User: The target is a PIN domain nuclease from Verrucomicrobiota.

Target sequence: MAPLIDTHVWIWWLSRLPRLSPKIISLLDEMPDRPFLSVASLWELSLLVEIGRVQLMPNAAAWLEQAIHPETVRLAQITRAVAVELFTFPKKFRRDPADRIIVATARALDLPLLTYDQGIRKSGLVKIWKPE

Starting minibinder: MRLSKEALEKLIREYEKEVEKLERLAEELEEVRERGDEDEEELLKIIAEEEKKAFELAKRIYEENPEYFGKNSLLVYIKDL

This is the structural model for those sequences.
Amino acid sequence: MAPLIDTHVWIWWLSRLPRLSPKIISLLDEMPDRPFLSVASLWELSLLVEIGRVQLMPNAAAWLEQAIHPETVRLAQITRAVAVELFTFPKKFRRDPADRIIVATARALDLPLLTYDQGIRKSGLVKIWKPE
Amino acid sequence: MRLSKEALEKLIREYEKEVEKLERLAEELEEVRERGDEDEEELLKIIAEEEKKAFELAKRIYEENPEYFGKNSLLVYIKDL
């Protein structure tokens, strides 16, 4: 089953960064169904670039054009079901808005999430994707 | 200001060495993750430093000879905070 990927996995995958193992990169490259990506990740990336946490080459527009191409990812919208899921989190789940939307999206679509964020992985709020 | 051919070739060799180092670090990260080793955080700090070096070299190469990277290369630097 194709995962929902979080913002960092998306960036690591497309830029071939070592924080994502070669095995996982190959699995993502070869997926016939392509991974899902929340539109919240696009917003999160724009913010990270604006505040200087992320630099993209050759530039953000060119990077995004390739990174969100339909042959690369399936964009997941913030639907009514996703919004309802945001109200189900325990109060102790303190995450940035993008993280919350991403987890809510995975829950609403019943998708496993590919993430290396230990807080999310330990939360028990979402299925964690594992290669088979 | 443009680099000489020789200076550009040295820059590219330095970049390629850095990429090779990152590839070895990526293999190590995979092993650490398979064991569930808590040393992952320290290794990620090392990787972040090497990624910064690789990105700065790539940026310099791109300014001098963007064709080295080809059309579909996506490069990123993520700052740790």

Advisor: All structures and binding outcomes here are predictions from modelled interfaces, not measurements.

User: What does Y77→K do in the binder's strand?

Advisor: It is predicted to leave binding about the same. Neither the aromatic tyrosine nor the charged lysine yields a reliable placement on the target, so there are no contacts to compare. The starting design remains the template.

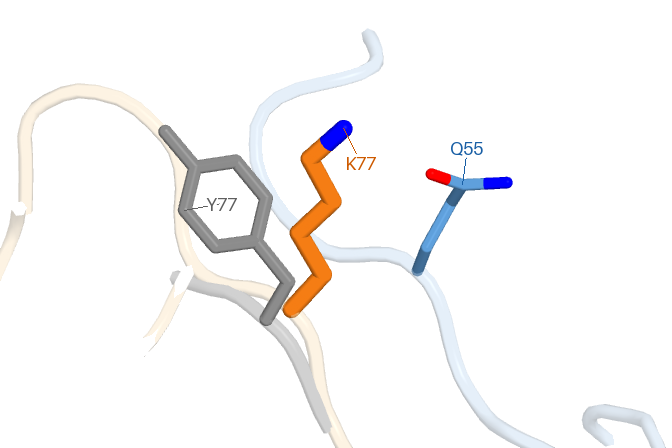
Y77→K near target Q55, with the old side chain in gray, the new one in orange and target residues in blue. Each close-up shows one of several predicted models, with close polar atoms joined by dashes; the discussion ignores those that don't recur across predictions.

User: How about A26→D in the first helix, with L81→F at the C-terminus?

Advisor: The modelled interface deteriorates. The variant adds a negative charge and an aromatic ring, but its position on the target is still uncertain, so contacts cannot explain the decline. Neither change is kept.

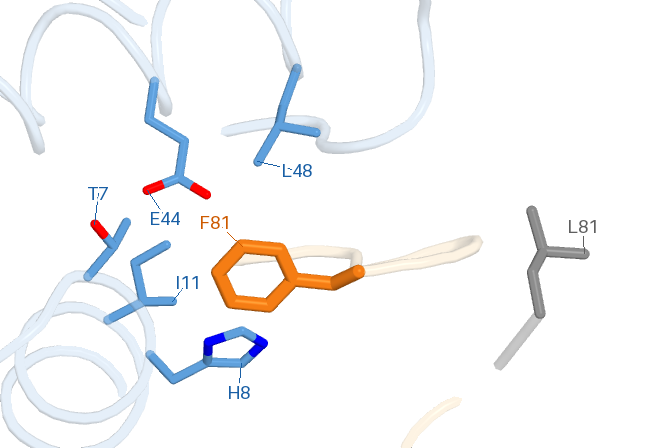
L81→F near target H8, I11, E44 and L48, with the old binder laid onto the new pose.

User: And K71→E in the loop before the strand, with L75→I in the strand?

Advisor: The pair is computed to be roughly neutral. Reversing one charge and reshaping one aliphatic side chain leaves the docking unresolved, and the template stays as it is.

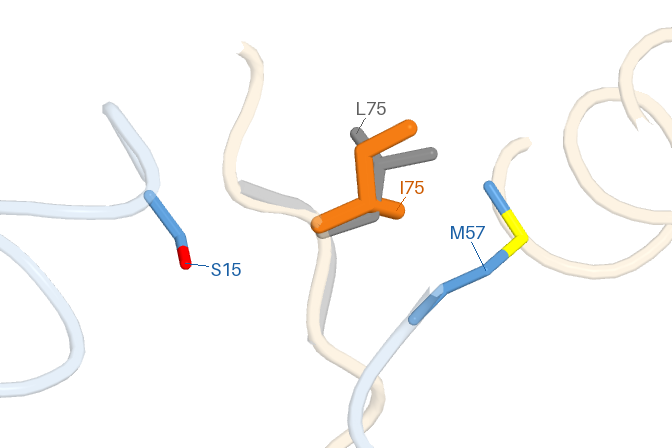
L75→I near target S15 and M57.

User: What about A26→W with Y77→Q?

Advisor: These changes are predicted to impair binding. The helix gains a large ring and the strand loses one, but without a dependable pose neither can be blamed. Both are dropped.

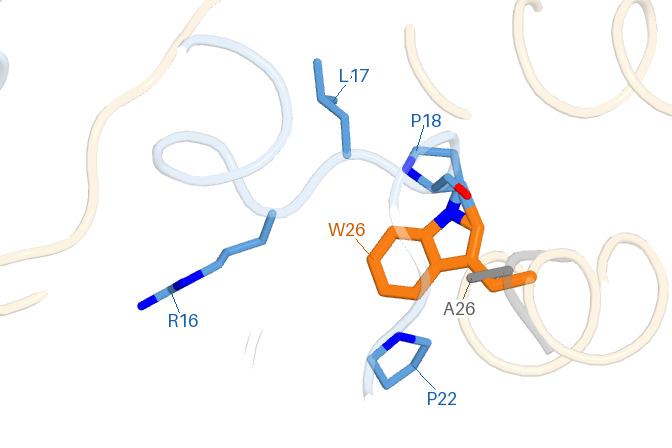
A26→W near target R16, L17, P18 and P22.

User: What happens with V19→K in the first helix and L75→F in the strand?

Advisor: The modelled interface improves, and the binder now settles into a definite position. Its F75 forms a backbone hydrogen bond with target M57 and rests against that residue, while its K19 makes no lasting contact with the target. A flat ring suits methionine's flexible, nonpolar side chain, which makes F75 the more obvious explanation, though the changes are not separated. Both enter the template.

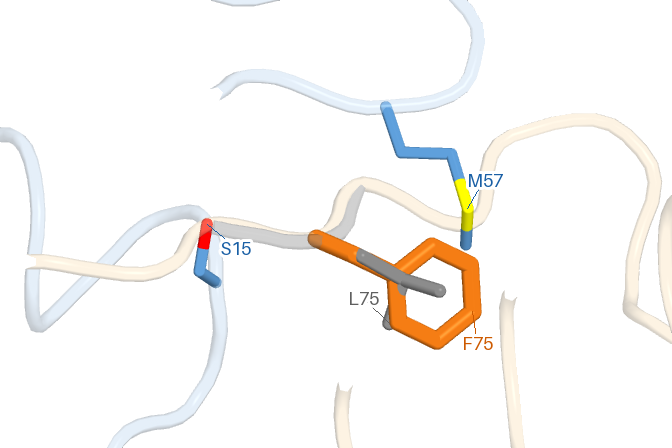
L75→F beside target S15 and M57.

User: What does V76→A do at the next strand position?

Advisor: It is predicted to improve binding. The valine sits against target I11, S15, L17 and L56. Alanine gives up that packing, but its backbone hydrogen-bonds to target S15, and binder L74 gains contact with target L14. The inference is that space is tight here, and a smaller side chain lets the strand seat better. A76 is carried forward.

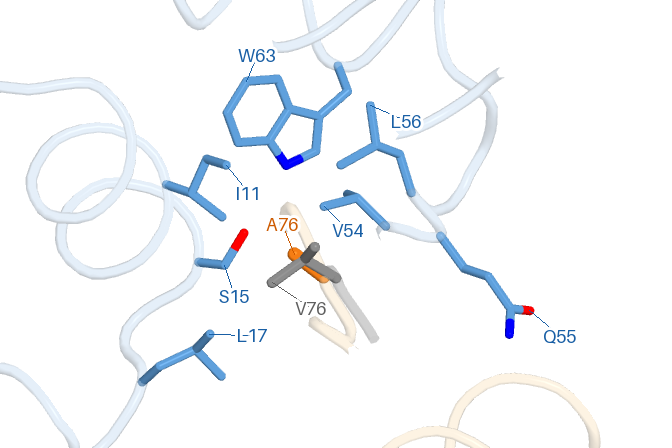
V76→A among target I11, S15, L17, V54 and L56.

User: And F55→W in the second helix, with K79→N just after the strand?

Advisor: This variant is computed to be favorable. Binder F55 lies against target Q55 and M57, and the larger tryptophan also reaches target L56. At binder position 79, asparagine keeps lysine's backbone hydrogen bond and packing with target R53, while removing a positive charge beside that arginine. Broader coverage or less repulsion could each help, and the template takes both changes.

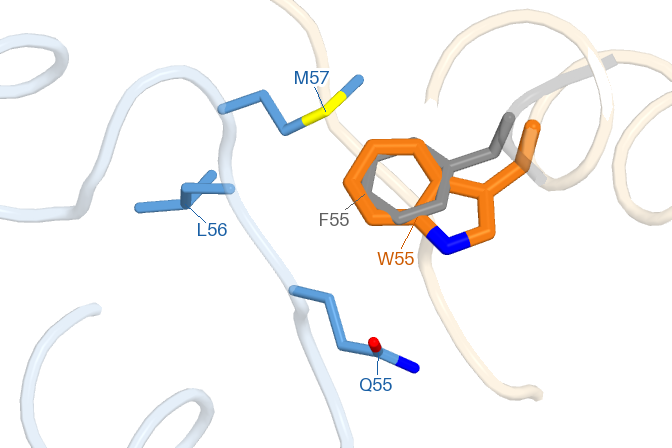
F55→W beside target Q55, L56 and M57.

User: What about F75→L together with A76→I?

Advisor: The modelled interface deteriorates sharply. Binder L75 retains the backbone bond and packing with target M57 and adds a backbone bond to target W63, while binder K71 gains one to target Q66. Binder I76 presses against target I11, S15, L17, V54 and L56, but the bond to S15 disappears, and binder W55 loses target L56.

Crowding at position 76 would fit the earlier preference for alanine over valine, although losing the ring at 75 may also matter. The template keeps F75 and A76.

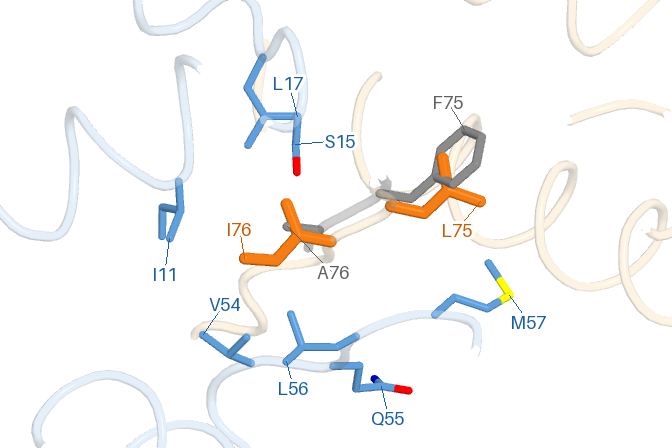
F75→L and A76→I near target I11, S15, L17, V54, L56 and M57.

User: What does A76→D do alone?

Advisor: It is predicted to impair binding severely. The alanine's backbone bond to target S15 gives way to a complex with no trustworthy arrangement at all. Aspartate probably brings both extra bulk and an unpaired charge into the cramped, mostly nonpolar patch around target I11, L17 and L56. Alanine stays.

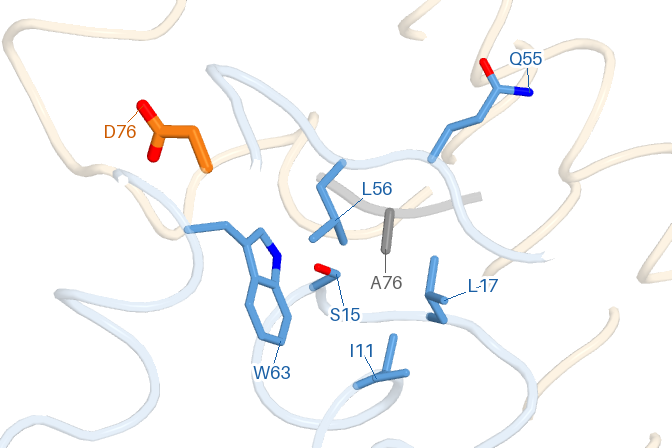
A76→D near target I11, S15, L17 and L56, with the variant laid onto the earlier design's pose.

User: How does L74→Q fare, just before the strand?

Advisor: It is computed to be unfavorable. The leucine touches target L14, W63 and Q66, and its backbone bonds to target S15. Glutamine stays against W63 and Q66 and hydrogen-bonds to the W63 backbone, but loses L14 and S15. Elsewhere, binder N72 gains a backbone bond to target Q66, and binder N79 stops packing against target R53. The new polar bonds apparently do not replace leucine's nonpolar fit, so L74 remains.

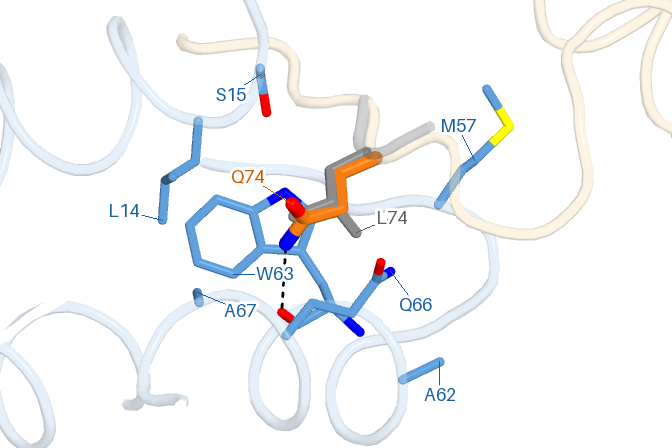
L74→Q near target L14, S15, W63 and Q66.

User: And Y62→S in the second helix, with I78→D in the strand?

Advisor: Together they are predicted to impair binding. Binder Y62 covers target M57 and P58, whereas serine only grazes M57. Binder I78 nestles against target I11 and V54; aspartate instead hydrogen-bonds to target H8 and W12, touches W12 and makes a backbone bond to target R19. Binder D80 gains a bond and packing with target H8 but comes near the like-charged target E44, and binder N79 loses its packing with target R53.

Both changes sacrifice nonpolar contact, a plausible cost that cannot be assigned to just one. Neither is adopted.

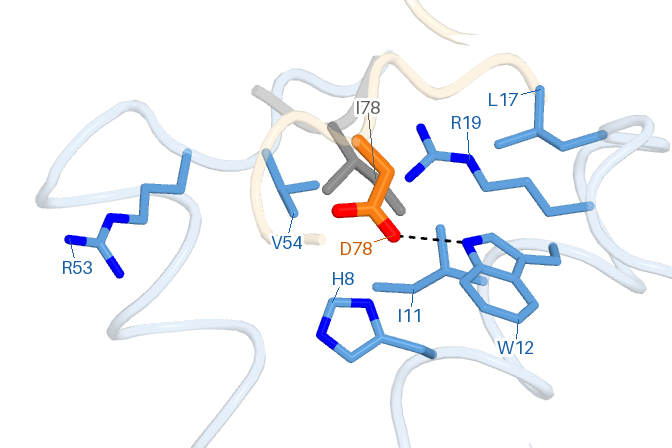
I78→D among target H8, I11, W12, R19 and V54.

User: What about E51→A in the second helix, with L81→F?

Advisor: The pair is computed to be strongly unfavorable. Binder E51 lies against target P18 and R19 and forms a salt bridge with R19, all of which alanine loses. Binder F81 reaches target H8, where leucine has no stable contact, and binder L44 picks up target R19. The lost salt bridge is a likely cause, but L81→F also appears in an earlier unfavorable pair and may share the blame. The template is unchanged.

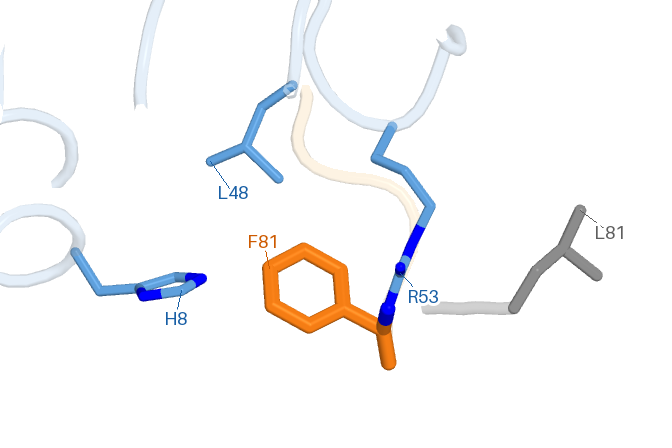
L81→F near target H8, L48 and R53, with the old binder laid onto the new pose.

User: What does A58→P do in that same helix?

Advisor: The modelled interface deteriorates greatly, and the binder no longer has a well-defined position. Binder A58 only brushes target M57, so lost contact explains little. Proline lacks the amide hydrogen that a helix needs, and it probably distorts the segment presenting binder W55 and Y62. A58 is retained.

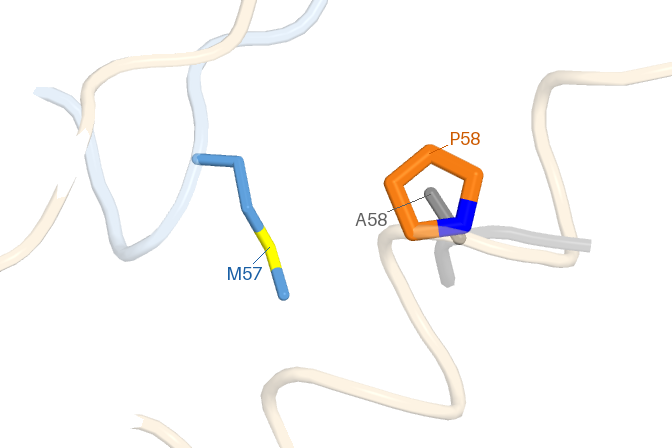
A58→P near target M57.

User: And L22→A in the first helix?

Advisor: This change is predicted to improve binding. Leucine and alanine both touch target P18, and in the variant binder E27 also meets target P22. The shorter side chain may let the helix lie more comfortably along the target, though the contacts shift too little to establish that. A22 joins the template.

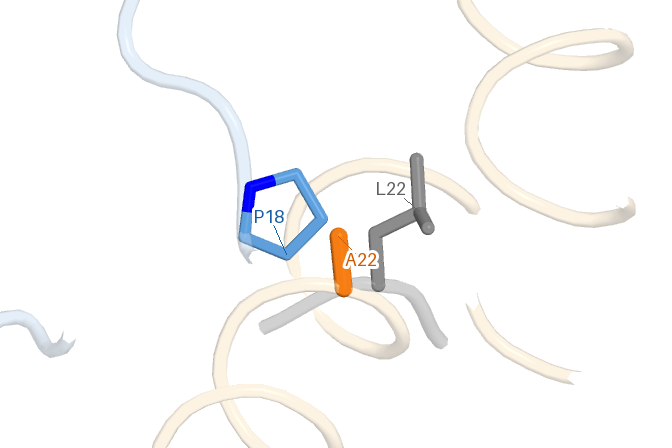
L22→A beside target P18.

User: What happens with L74→W and I78→F?

Advisor: The variant is computed to be unfavorable. Binder W74 keeps target W63 and Q66 and adds a hydrogen bond to Q66, but loses target L14, as glutamine does at this position. Binder F78 extends beyond target I11 and V54 to H8, W12 and L17. The rings may be too bulky for the strand to seat well despite their reach, although their effects cannot be separated. L74 and I78 stay.

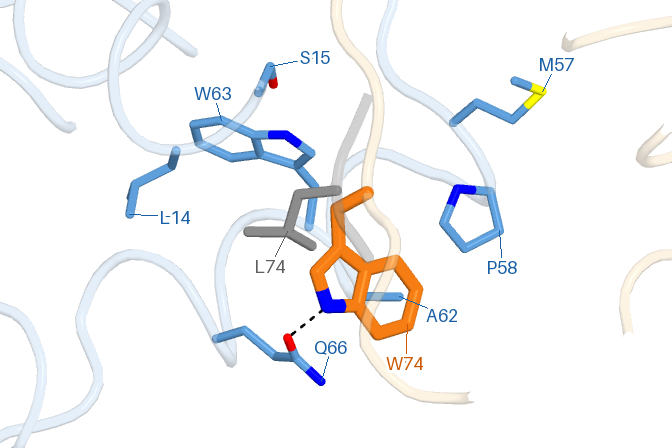
L74→W near target L14, W63 and Q66.

User: How about F75→Y with D80→T in the tail?

Advisor: They are predicted to impair binding. Binder Y75 preserves the backbone bond and packing with target M57, but loses the backbone bond to target W63 that F75 makes in this template. Binder T80 replaces aspartate's salt bridge to target R19 with a hydrogen bond. Binder W55, L74 and I78 gain contacts with target Q55, S15 and H8 respectively, while binder E27 and K59 lose target P22 and M57. The missing charge pair could explain the decline, but so could the added hydroxyl at 75. Neither change is kept.

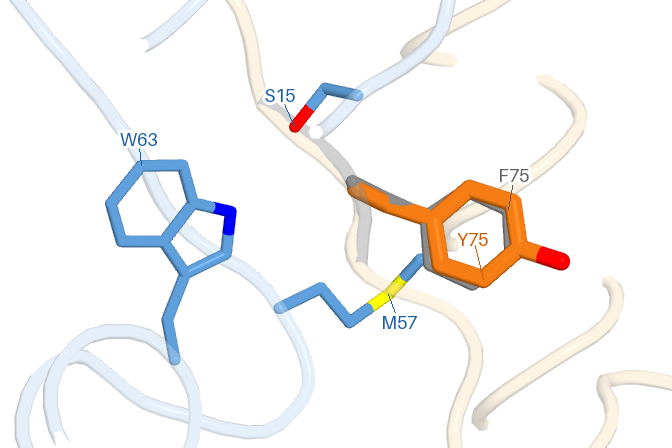
F75→Y near target S15, M57 and W63.

User: Which design is best overall?

Advisor: It is the template carrying V19→K, L22→A, F55→W, L75→F, V76→A and K79→N. It is predicted to bind far better than the starting design, and its interface is modelled with confidence.

Final sequence: MRLSKEALEKLIREYEKEKEKAERLAEELEEVRERGDEDEEELLKIIAEEEKKAWELAKRIYEENPEYFGKNSLFAYINDL

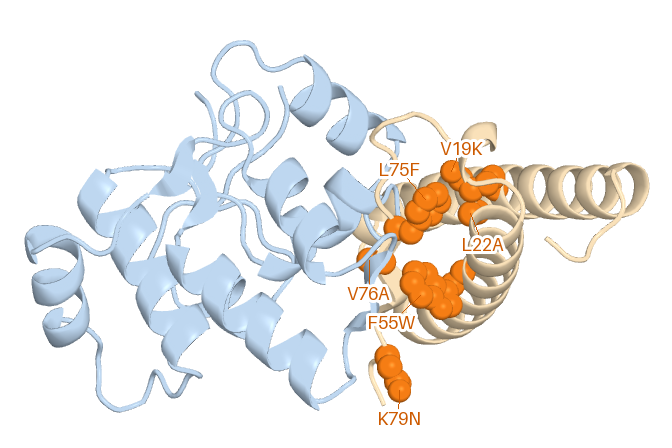
The final complex, with the target in pale blue, the binder in pale orange and side chains that differ from the start as orange spheres.

User: What does this target want from a binder?

Advisor: The predictions favor a strand running alongside the target's own, with binder F75, Y77 and N79 making backbone hydrogen bonds to target M57, Q55 and R53. Binder position 76 does best with a small, uncharged alanine, and position 74 with a leucine that reaches target L14 and W63. With less certainty, since these changes come in pairs, the predictions favor isoleucine at binder 78 against target I11 and V54, and aromatic F75, W55 and Y62 around target M57.

Target R19 appears to suit acidic partners, supplied by binder E51 and D80, though neither is tested alone. Beside target P18, alanine is favored over leucine at binder position 22.

The predictions argue against bulk or negative charge at binder 76, proline at 58 in the helix, and trading nonpolar packing for polar bonds at 74 or, more tentatively, 78. Side chains that fit the available space tend to fare better here than those that merely touch more of the target.